# Mutating a nanobody against ketopantoate hydroxymethyltransferase

The target, ketopantoate hydroxymethyltransferase: MIPTTYLSELASFTNNRIAKVVVNESYAISSFSIKQVTAGTVEMEYVIPYGSVTEVTLIELKSQDDAVISSNAVYVPITSDTIIKQTIGIKGV

The starting nanobody, numbered sequentially rather than by an antibody scheme: EVQLVESGGGLVQPGGSLRLSCAASGFTSSISIMGWFRQAPGQEREFVALIAIEGGDTDYEDSAKGRFTISRDNAKNTVYLQMNSLKPEDTGVYFCAAFVFDSLDNDLDDYWGQGTQVTVSS

A model of the two together, with the target as the first chain:
Amino acid sequence: MIPTTYLSELASFTNNRIAKVVVNESYAISSFSIKQVTAGTVEMEYVIPYGSVTEVTLIELKSQDDAVISSNAVYVPITSDTIIKQTIGIKGV
Amino acid sequence: EVQLVESGGGLVQPGGSLRLSCAASGFTSSISIMGWFRQAPGQEREFVALIAIEGGDTDYEDSAKGRFTISRDNAKNTVYLQMNSLKPEDTGVYFCAAFVFDSLDNDLDDYWGQGTQVTVSS
């Protein structure tokens, strides 16, 4: 059984590393509406503004020093300010 | 097959030093985070130190700060824990862990070694 304290520590470390979101390798978002750890899960919410890109095809989470933390291919057309909700959990049990 | 192999444990007197190593092999995806956890008899497995493989950010549990140093040799796919000023409270089995992002669901998959015994006694 994986202890809750270990999940919390890893989630905290990961959350503290995430400084920004970069969409399509071109548009950076460093302001989060939500960025927190709950029960070993990193929870994030941010807005991709209308006019920043016409569609999102890649979302990267990056550190302050531009180290890639995660990279996800997606397809999200941007026709208005768009709220993105994203989580990072620990697989396994 | 994915493997994490720890070494460097042993018996040491209080105030002594040990250097743990963890060699990672068989990973098909890039490891995101590696770290060390310890488990004393009758206790839950506890966080000791973490290192981010890209960027090199580290974190330590409070009692390890100033005494333990985690480092990585990327060419060897190996992480180290230098433990100085060891105390009897540091006694336990030390486990290496690796955490890998699964790009399909953006979750971390955890992998564990078998552990190496560290005993600090007078």

Every structure and binding outcome described here was predicted by computation, and none was measured.

## Candidate 1: F101Y

Mutant F101Y had enhanced predicted binding and replaced the starting design as the baseline. In the binder's CDR3, F101 had rested against target S70 and I88. Tyrosine kept both contacts and added a hydrogen bond to target N72. The gain probably came from placing a hydroxyl near a polar partner without giving up the aromatic ring.

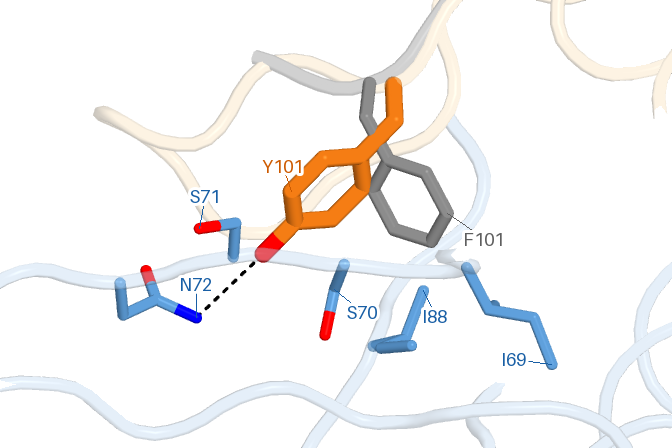
F101Y, with the old side chain in gray, the new one in orange, and target residues including S70, N72 and I88 in blue. Dashes in these pictures mark polar contacts in a single prediction; the text goes by what most predictions agree on, which may be fewer bonds.

## Candidate 2: D107T

With D107T, predicted binding went up, and the mutation joined the baseline. In CDR3, D107 had lain against target G89 and K91 and hydrogen-bonded to the G89 backbone. Threonine kept the packing but lost that bond, while binder D110 gained contact with target I2. Threonine favors extended backbones, which may have suited a segment running alongside a target strand.

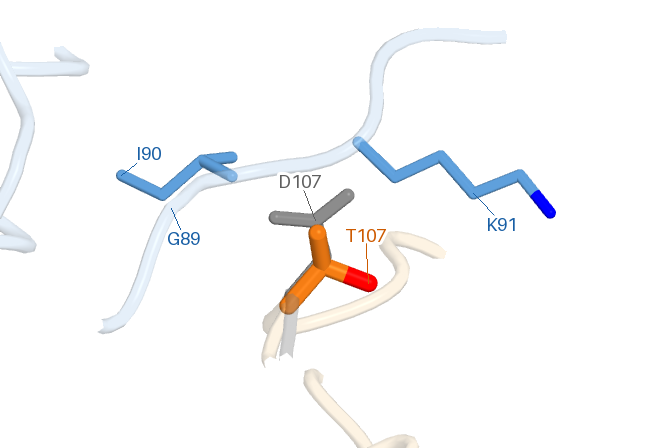
D107T beside target G89, I90 and K91.

## Candidate 3: D57Y/D59N

Grafting D57Y/D59N onto the baseline left its modelled grip unchanged, so the pair was not kept. In CDR2, D57 had touched target F13 and formed a salt bridge with target R17. Tyrosine lay against both, and N59 met F13 as D59 had. Packing against the arginine may have made up for the lost charge pair.

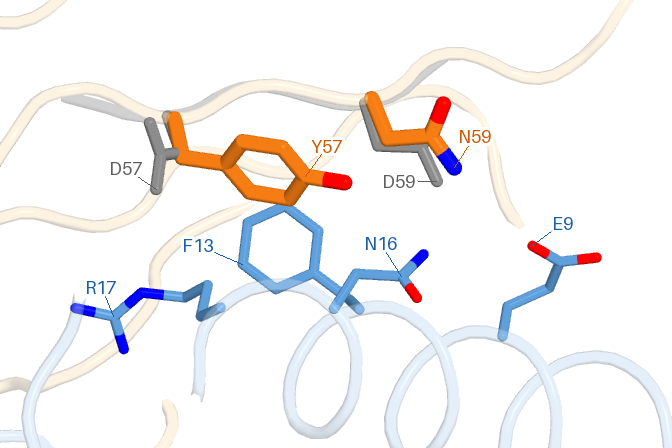
D57Y/D59N with target E9, F13, N16 and R17.

## Candidate 4: Y101H/L108T

The Y101H/L108T variant showed far poorer predicted binding and was discarded. In CDR3, H101 still touched target S70 but lost the I88 contact and the hydrogen bond to N72. T108 preserved the backbone bonds to target G89 and K91, yet met I90 where leucine had reached L10 and I88. Binder L50 also lost target L10. Reduced hydrophobic packing was a likely cause, though either mutation could have been responsible.

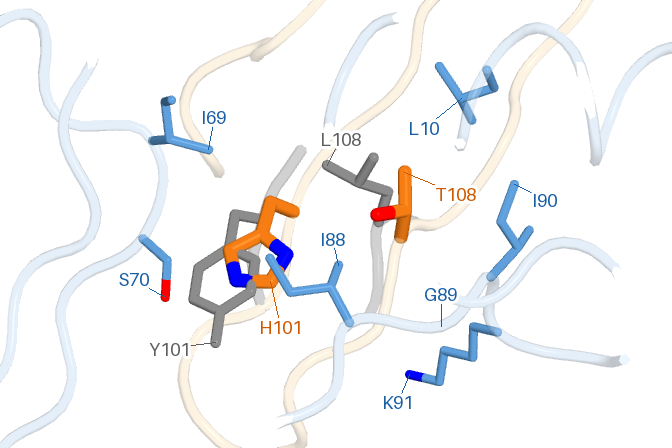
Y101H/L108T among target L10, S70, I88, G89, I90 and K91.

## Candidate 5: D105E

Next to the baseline, the D105E variant was predicted to bind equally well, and D105 stayed. This CDR3 aspartate had formed a salt bridge with target K91, whereas the longer glutamate only grazed the lysine. The bridge therefore seemed to contribute little, as often happens when water competes for charged groups.

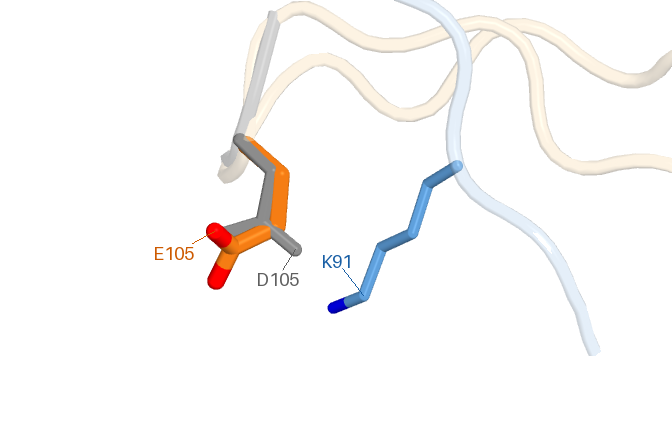
D105E near target K91.

## Candidate 6: T107Y/D109E

Mutant T107Y/D109E had diminished predicted binding and was dropped. In CDR3, Y107 retained threonine's contacts with target G89 and K91 and added I90, while E109 leaned on K91 much as aspartate had. These contacts did not explain the decline, but they showed that touching more of the target was no guarantee of a better prediction.

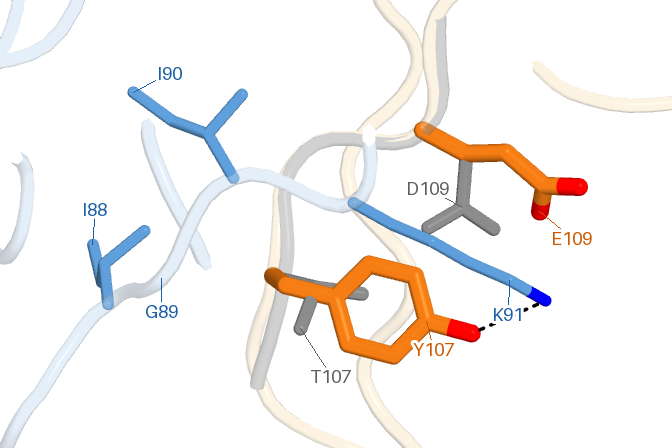
T107Y/D109E along target I88, G89, I90 and K91.

## Candidate 7: F99W/V100T

With F99W/V100T, computed binding stayed put, as did the baseline. In CDR3, tryptophan covered the same target helix residues as F99, namely Y6 and L10, and position 100 made no lasting contact in either form. Binder L108 gained target T14, while T107 lost target K91 and D110 lost target I2. This hydrophobic patch appeared to accept either aromatic side chain.

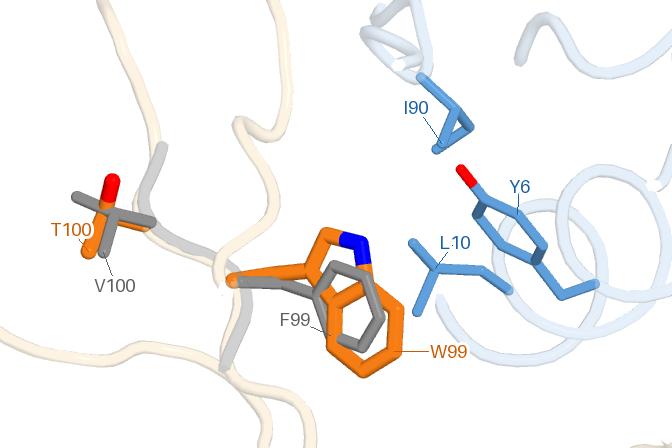
F99W/V100T with target Y6, L10 and I90.

## Candidate 8: I51Q/D109S

Adding I51Q/D109S to the baseline left its predicted hold on the target unchanged, and neither mutation was retained. CDR2 position 51 only brushed target F13 before and after. In CDR3, serine gave up most of D109's contact with target K91. Binder L108 picked up target I90, and E54 lost target A67. Neither original side chain seemed essential.

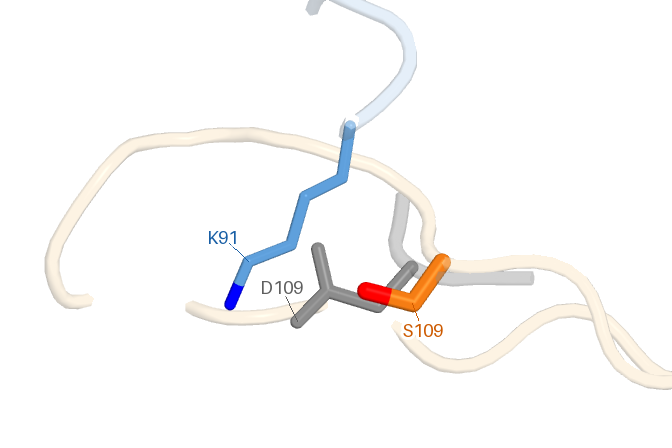
D109S beside target K91.

## Candidate 9: D105W/D109W

The D105W/D109W variant showed poorer modelled binding and was set aside. In CDR3, W105 lost the salt bridge to target K91 and found no stable partner, while W109 lay against target K91 and V93. Since candidate 5 had lost the same bridge harmlessly, the cost more plausibly came from adding two bulky rings or removing two negative charges near the lysine.

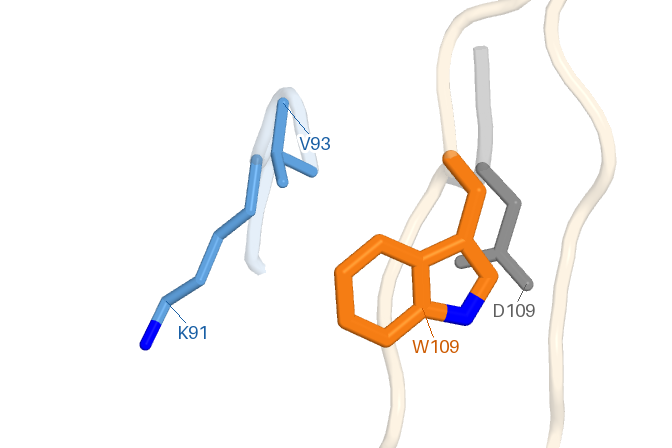
D109W with target K91 and V93.

## Candidate 10: T58I

Compared with the baseline, the T58I variant was expected to bind equally well, and it was not adopted. Threonine and isoleucine at this CDR2 position both made only glancing contact with target F13. Extra hydrophobicity presumably offered little where the side chain hardly reached the target.

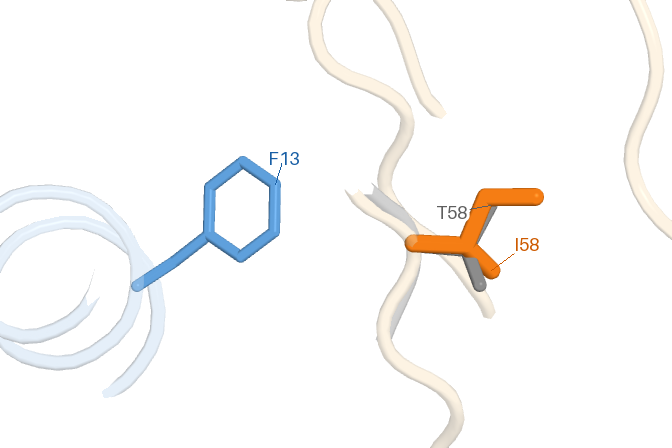
T58I near target F13.

## Candidate 11: D110L

Mutant D110L had its predicted binding preserved, leaving the baseline as it was. In CDR3, D110 had touched target I2, whereas L110 formed backbone hydrogen bonds with target K91 and V93. Binder Y111 also gained V93, but I33 lost target L10 and D109 lost K91. The longer backbone pairing may have been offset by those losses.

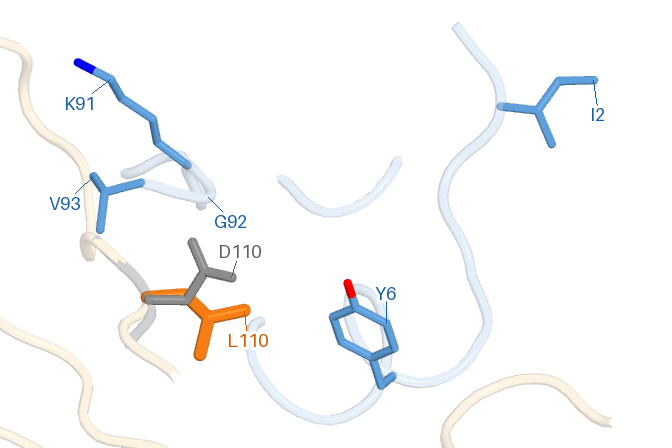
D110L with target I2, Y6, K91, G92 and V93.

## Candidate 12: D57G/N106D

With D57G/N106D, predicted binding went down, and the pair was rejected. Glycine in CDR2 removed the salt bridge to target R17 and most of the contact with F13, although binder S32 gained a hydrogen bond to R17. In CDR3, D106 kept the backbone bond to target G89. Losing the side chain at 57 was a plausible cause, but the new charge at 106 could also have mattered.

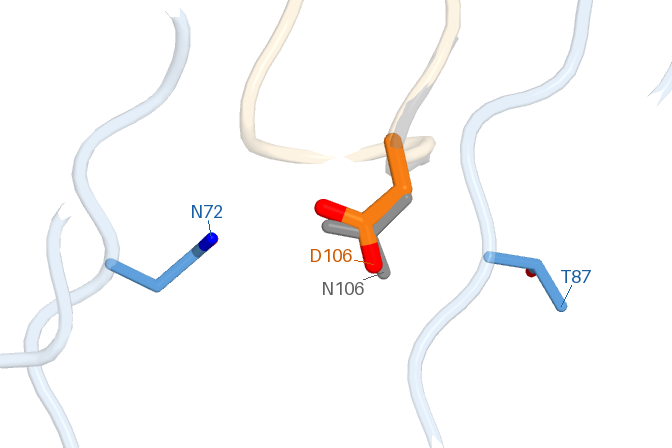
N106D near target N72 and T87.

## Candidate 13: S32D/Y101Q

Grafting S32D/Y101Q onto the baseline greatly loosened its modelled grip, so neither mutation was kept. In CDR1, S32 had skimmed target R17 and I69, and aspartate made no consistent contact. In CDR3, Q101 touched and hydrogen-bonded to target S70 but lost I88 and N72. The resemblance to candidate 4 pointed to the missing tyrosine, without clearing S32D.

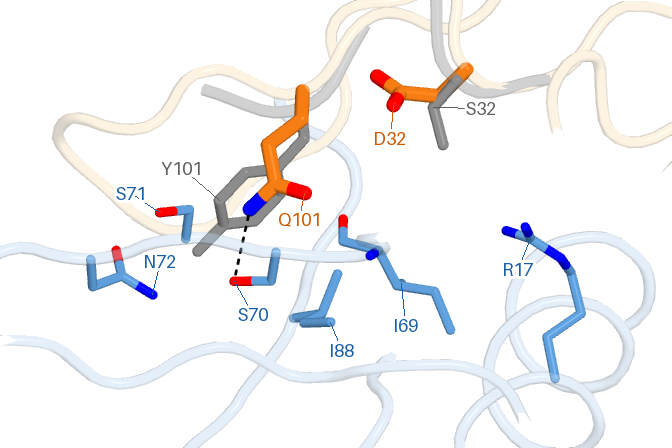
S32D/Y101Q with target R17, I69, S70, N72 and I88.

## Candidate 14: S32N/N106G

The S32N/N106G variant showed better predicted binding and became the baseline. In CDR1, asparagine hydrogen-bonded to the backbone of target I69, which serine had scarcely reached. In CDR3, G106 maintained the backbone bond to target G89. Binder Y101 added packing against target N72, and D110 traded target I2 for a hydrogen bond to Y6. Asparagine's reach and glycine's flexibility may both have helped, but their effects were not separated.

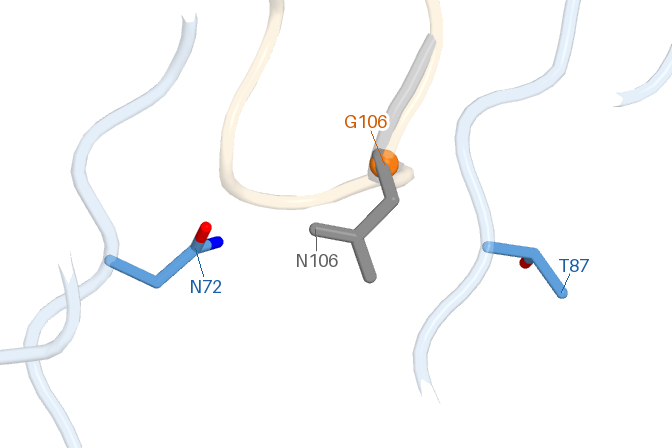
N106G near target N72 and T87.

## Candidate 15: D57E

Next to the new baseline, the D57E variant was predicted to bind equally well, so the baseline stood. Glutamate in CDR2 preserved the contact with target F13 and the salt bridge to R17, and its longer chain also lay against the arginine. That added contact made no evident difference on its own.

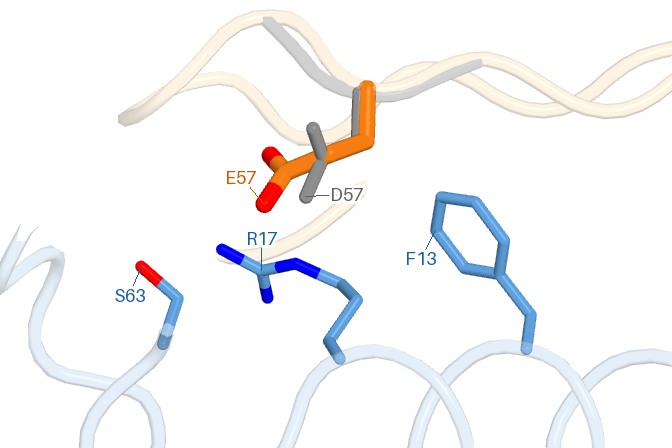
D57E with target F13, R17 and S63.

## Candidate 16: D57E/D110G

Mutant D57E/D110G had enhanced computed binding, and both mutations entered the baseline. E57 made the same contacts as in candidate 15. In CDR3, G110 exchanged aspartate's hydrogen bond to target Y6 for backbone bonds with target K91 and V93. Binder Y111 gained V93, N32 hydrogen-bonded to target R17, and L108 shifted from target L10 to T14.

Because D57E alone had been neutral, D110G appeared to make the difference, by itself or together with E57. Leucine at 110 had formed the same backbone bonds on an earlier baseline without benefit, so glycine may have allowed that pairing with less crowding.

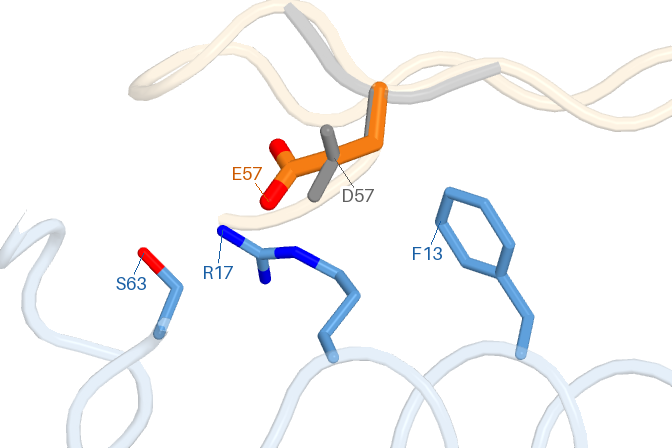
D57E, from the D57E/D110G pair, with target F13, R17 and S63.

## Candidate 17: A52M/E54L

With A52M/E54L, predicted binding fell, and the pair was discarded. In CDR2, methionine touched target F13 and R17 just as alanine had. L54 lost glutamate's hydrogen bonds with target R17 and the V68 backbone, along with most of its contact with A67. Binder N32 lost its bond to R17, while E57 left F13 and sat near the like-charged target D65. Either mutation could have disturbed this polar network.

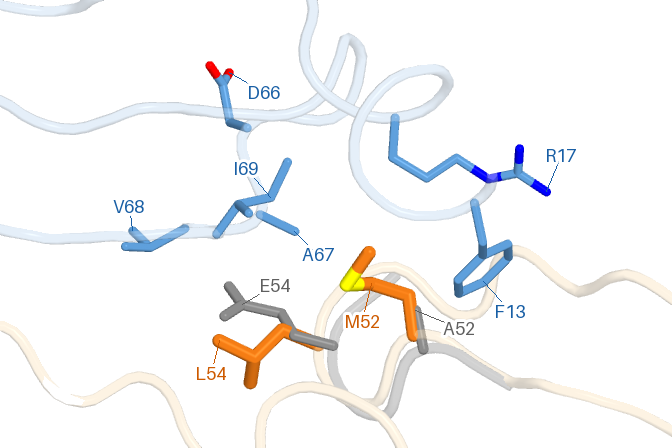
A52M/E54L among target F13, R17, A67 and V68.

## Candidate 18: Y101R

Introducing Y101R into the baseline sharply weakened its predicted grip, and tyrosine stayed. Arginine at this CDR3 position kept only target S70, losing N72 and I88. The backbone bonds from binder G106 to target G89 and from E54 to target V68 also disappeared, and a new salt bridge between binder D102 and target K91 did not compensate. As a single mutation, this gave the clearest evidence that the site favored a rigid aromatic ring over a flexible, charged chain.

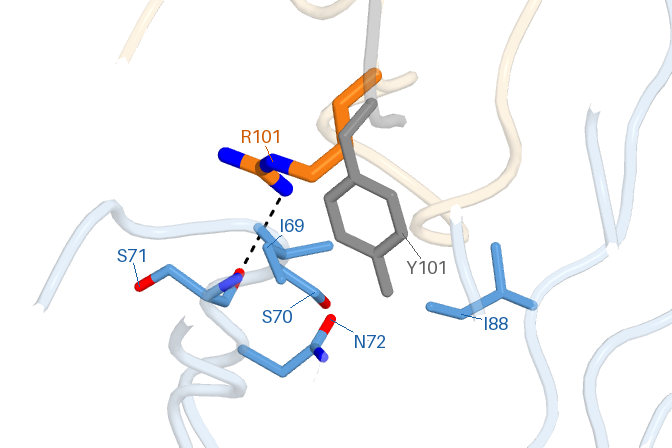
Y101R with target I69, S70, S71, N72 and I88.

## The resulting design

The best design overall was candidate 16, which carried S32N/D57E/F101Y/N106G/D107T/D110G. It was predicted to bind far better than the starting nanobody, and its interface was modelled with confidence.

Its sequence: EVQLVESGGGLVQPGGSLRLSCAASGFTSSINIMGWFRQAPGQEREFVALIAIEGGETDYEDSAKGRFTISRDNAKNTVYLQMNSLKPEDTGVYFCAAFVYDSLDGTLDGYWGQGTQVTVSS

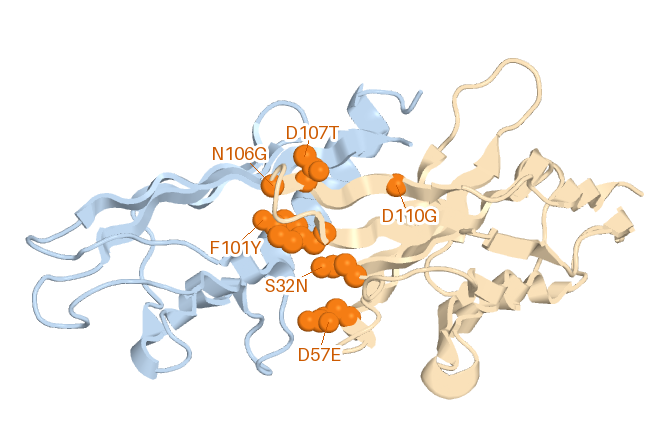
The whole final complex, with the target in pale blue, the binder in pale orange, and side chains that differ from the start as orange spheres.

## What this target wanted from a binder

The predictions favored tyrosine at binder position 101, where it lay against target S70 and I88 and hydrogen-bonded to N72. They also favored a CDR3 backbone paired with target G89, K91 and V93. The best combination there had glycine at 106 and 110, threonine at 107 and a hydrophobic leucine at 108.

Against target helix residues Y6, L10 and F13, the models placed the nonpolar binder residues I33, F37, L50, F99 and W112. Of these, only F99 was varied, and tryptophan was tolerated. Around target R17, the predictions favored polar partners: asparagine at binder position 32, glutamate at 54 and a side chain at 57 able to pair with or lie against the arginine, alongside a small alanine at 52. Binder positions 51, 58, 59 and 100 accepted the substitutions tried, and 105 and 109 tolerated glutamate and serine, respectively.

The predictions argued most strongly against replacing the six-membered ring at 101 with a polar or charged side chain. With less certainty, because the mutations came in pairs, they also disfavored large aromatics at 105, 107 and 109, threonine at 108, glycine at 57, aspartate at 32 or 106, and bulky hydrophobic residues at 52 and 54.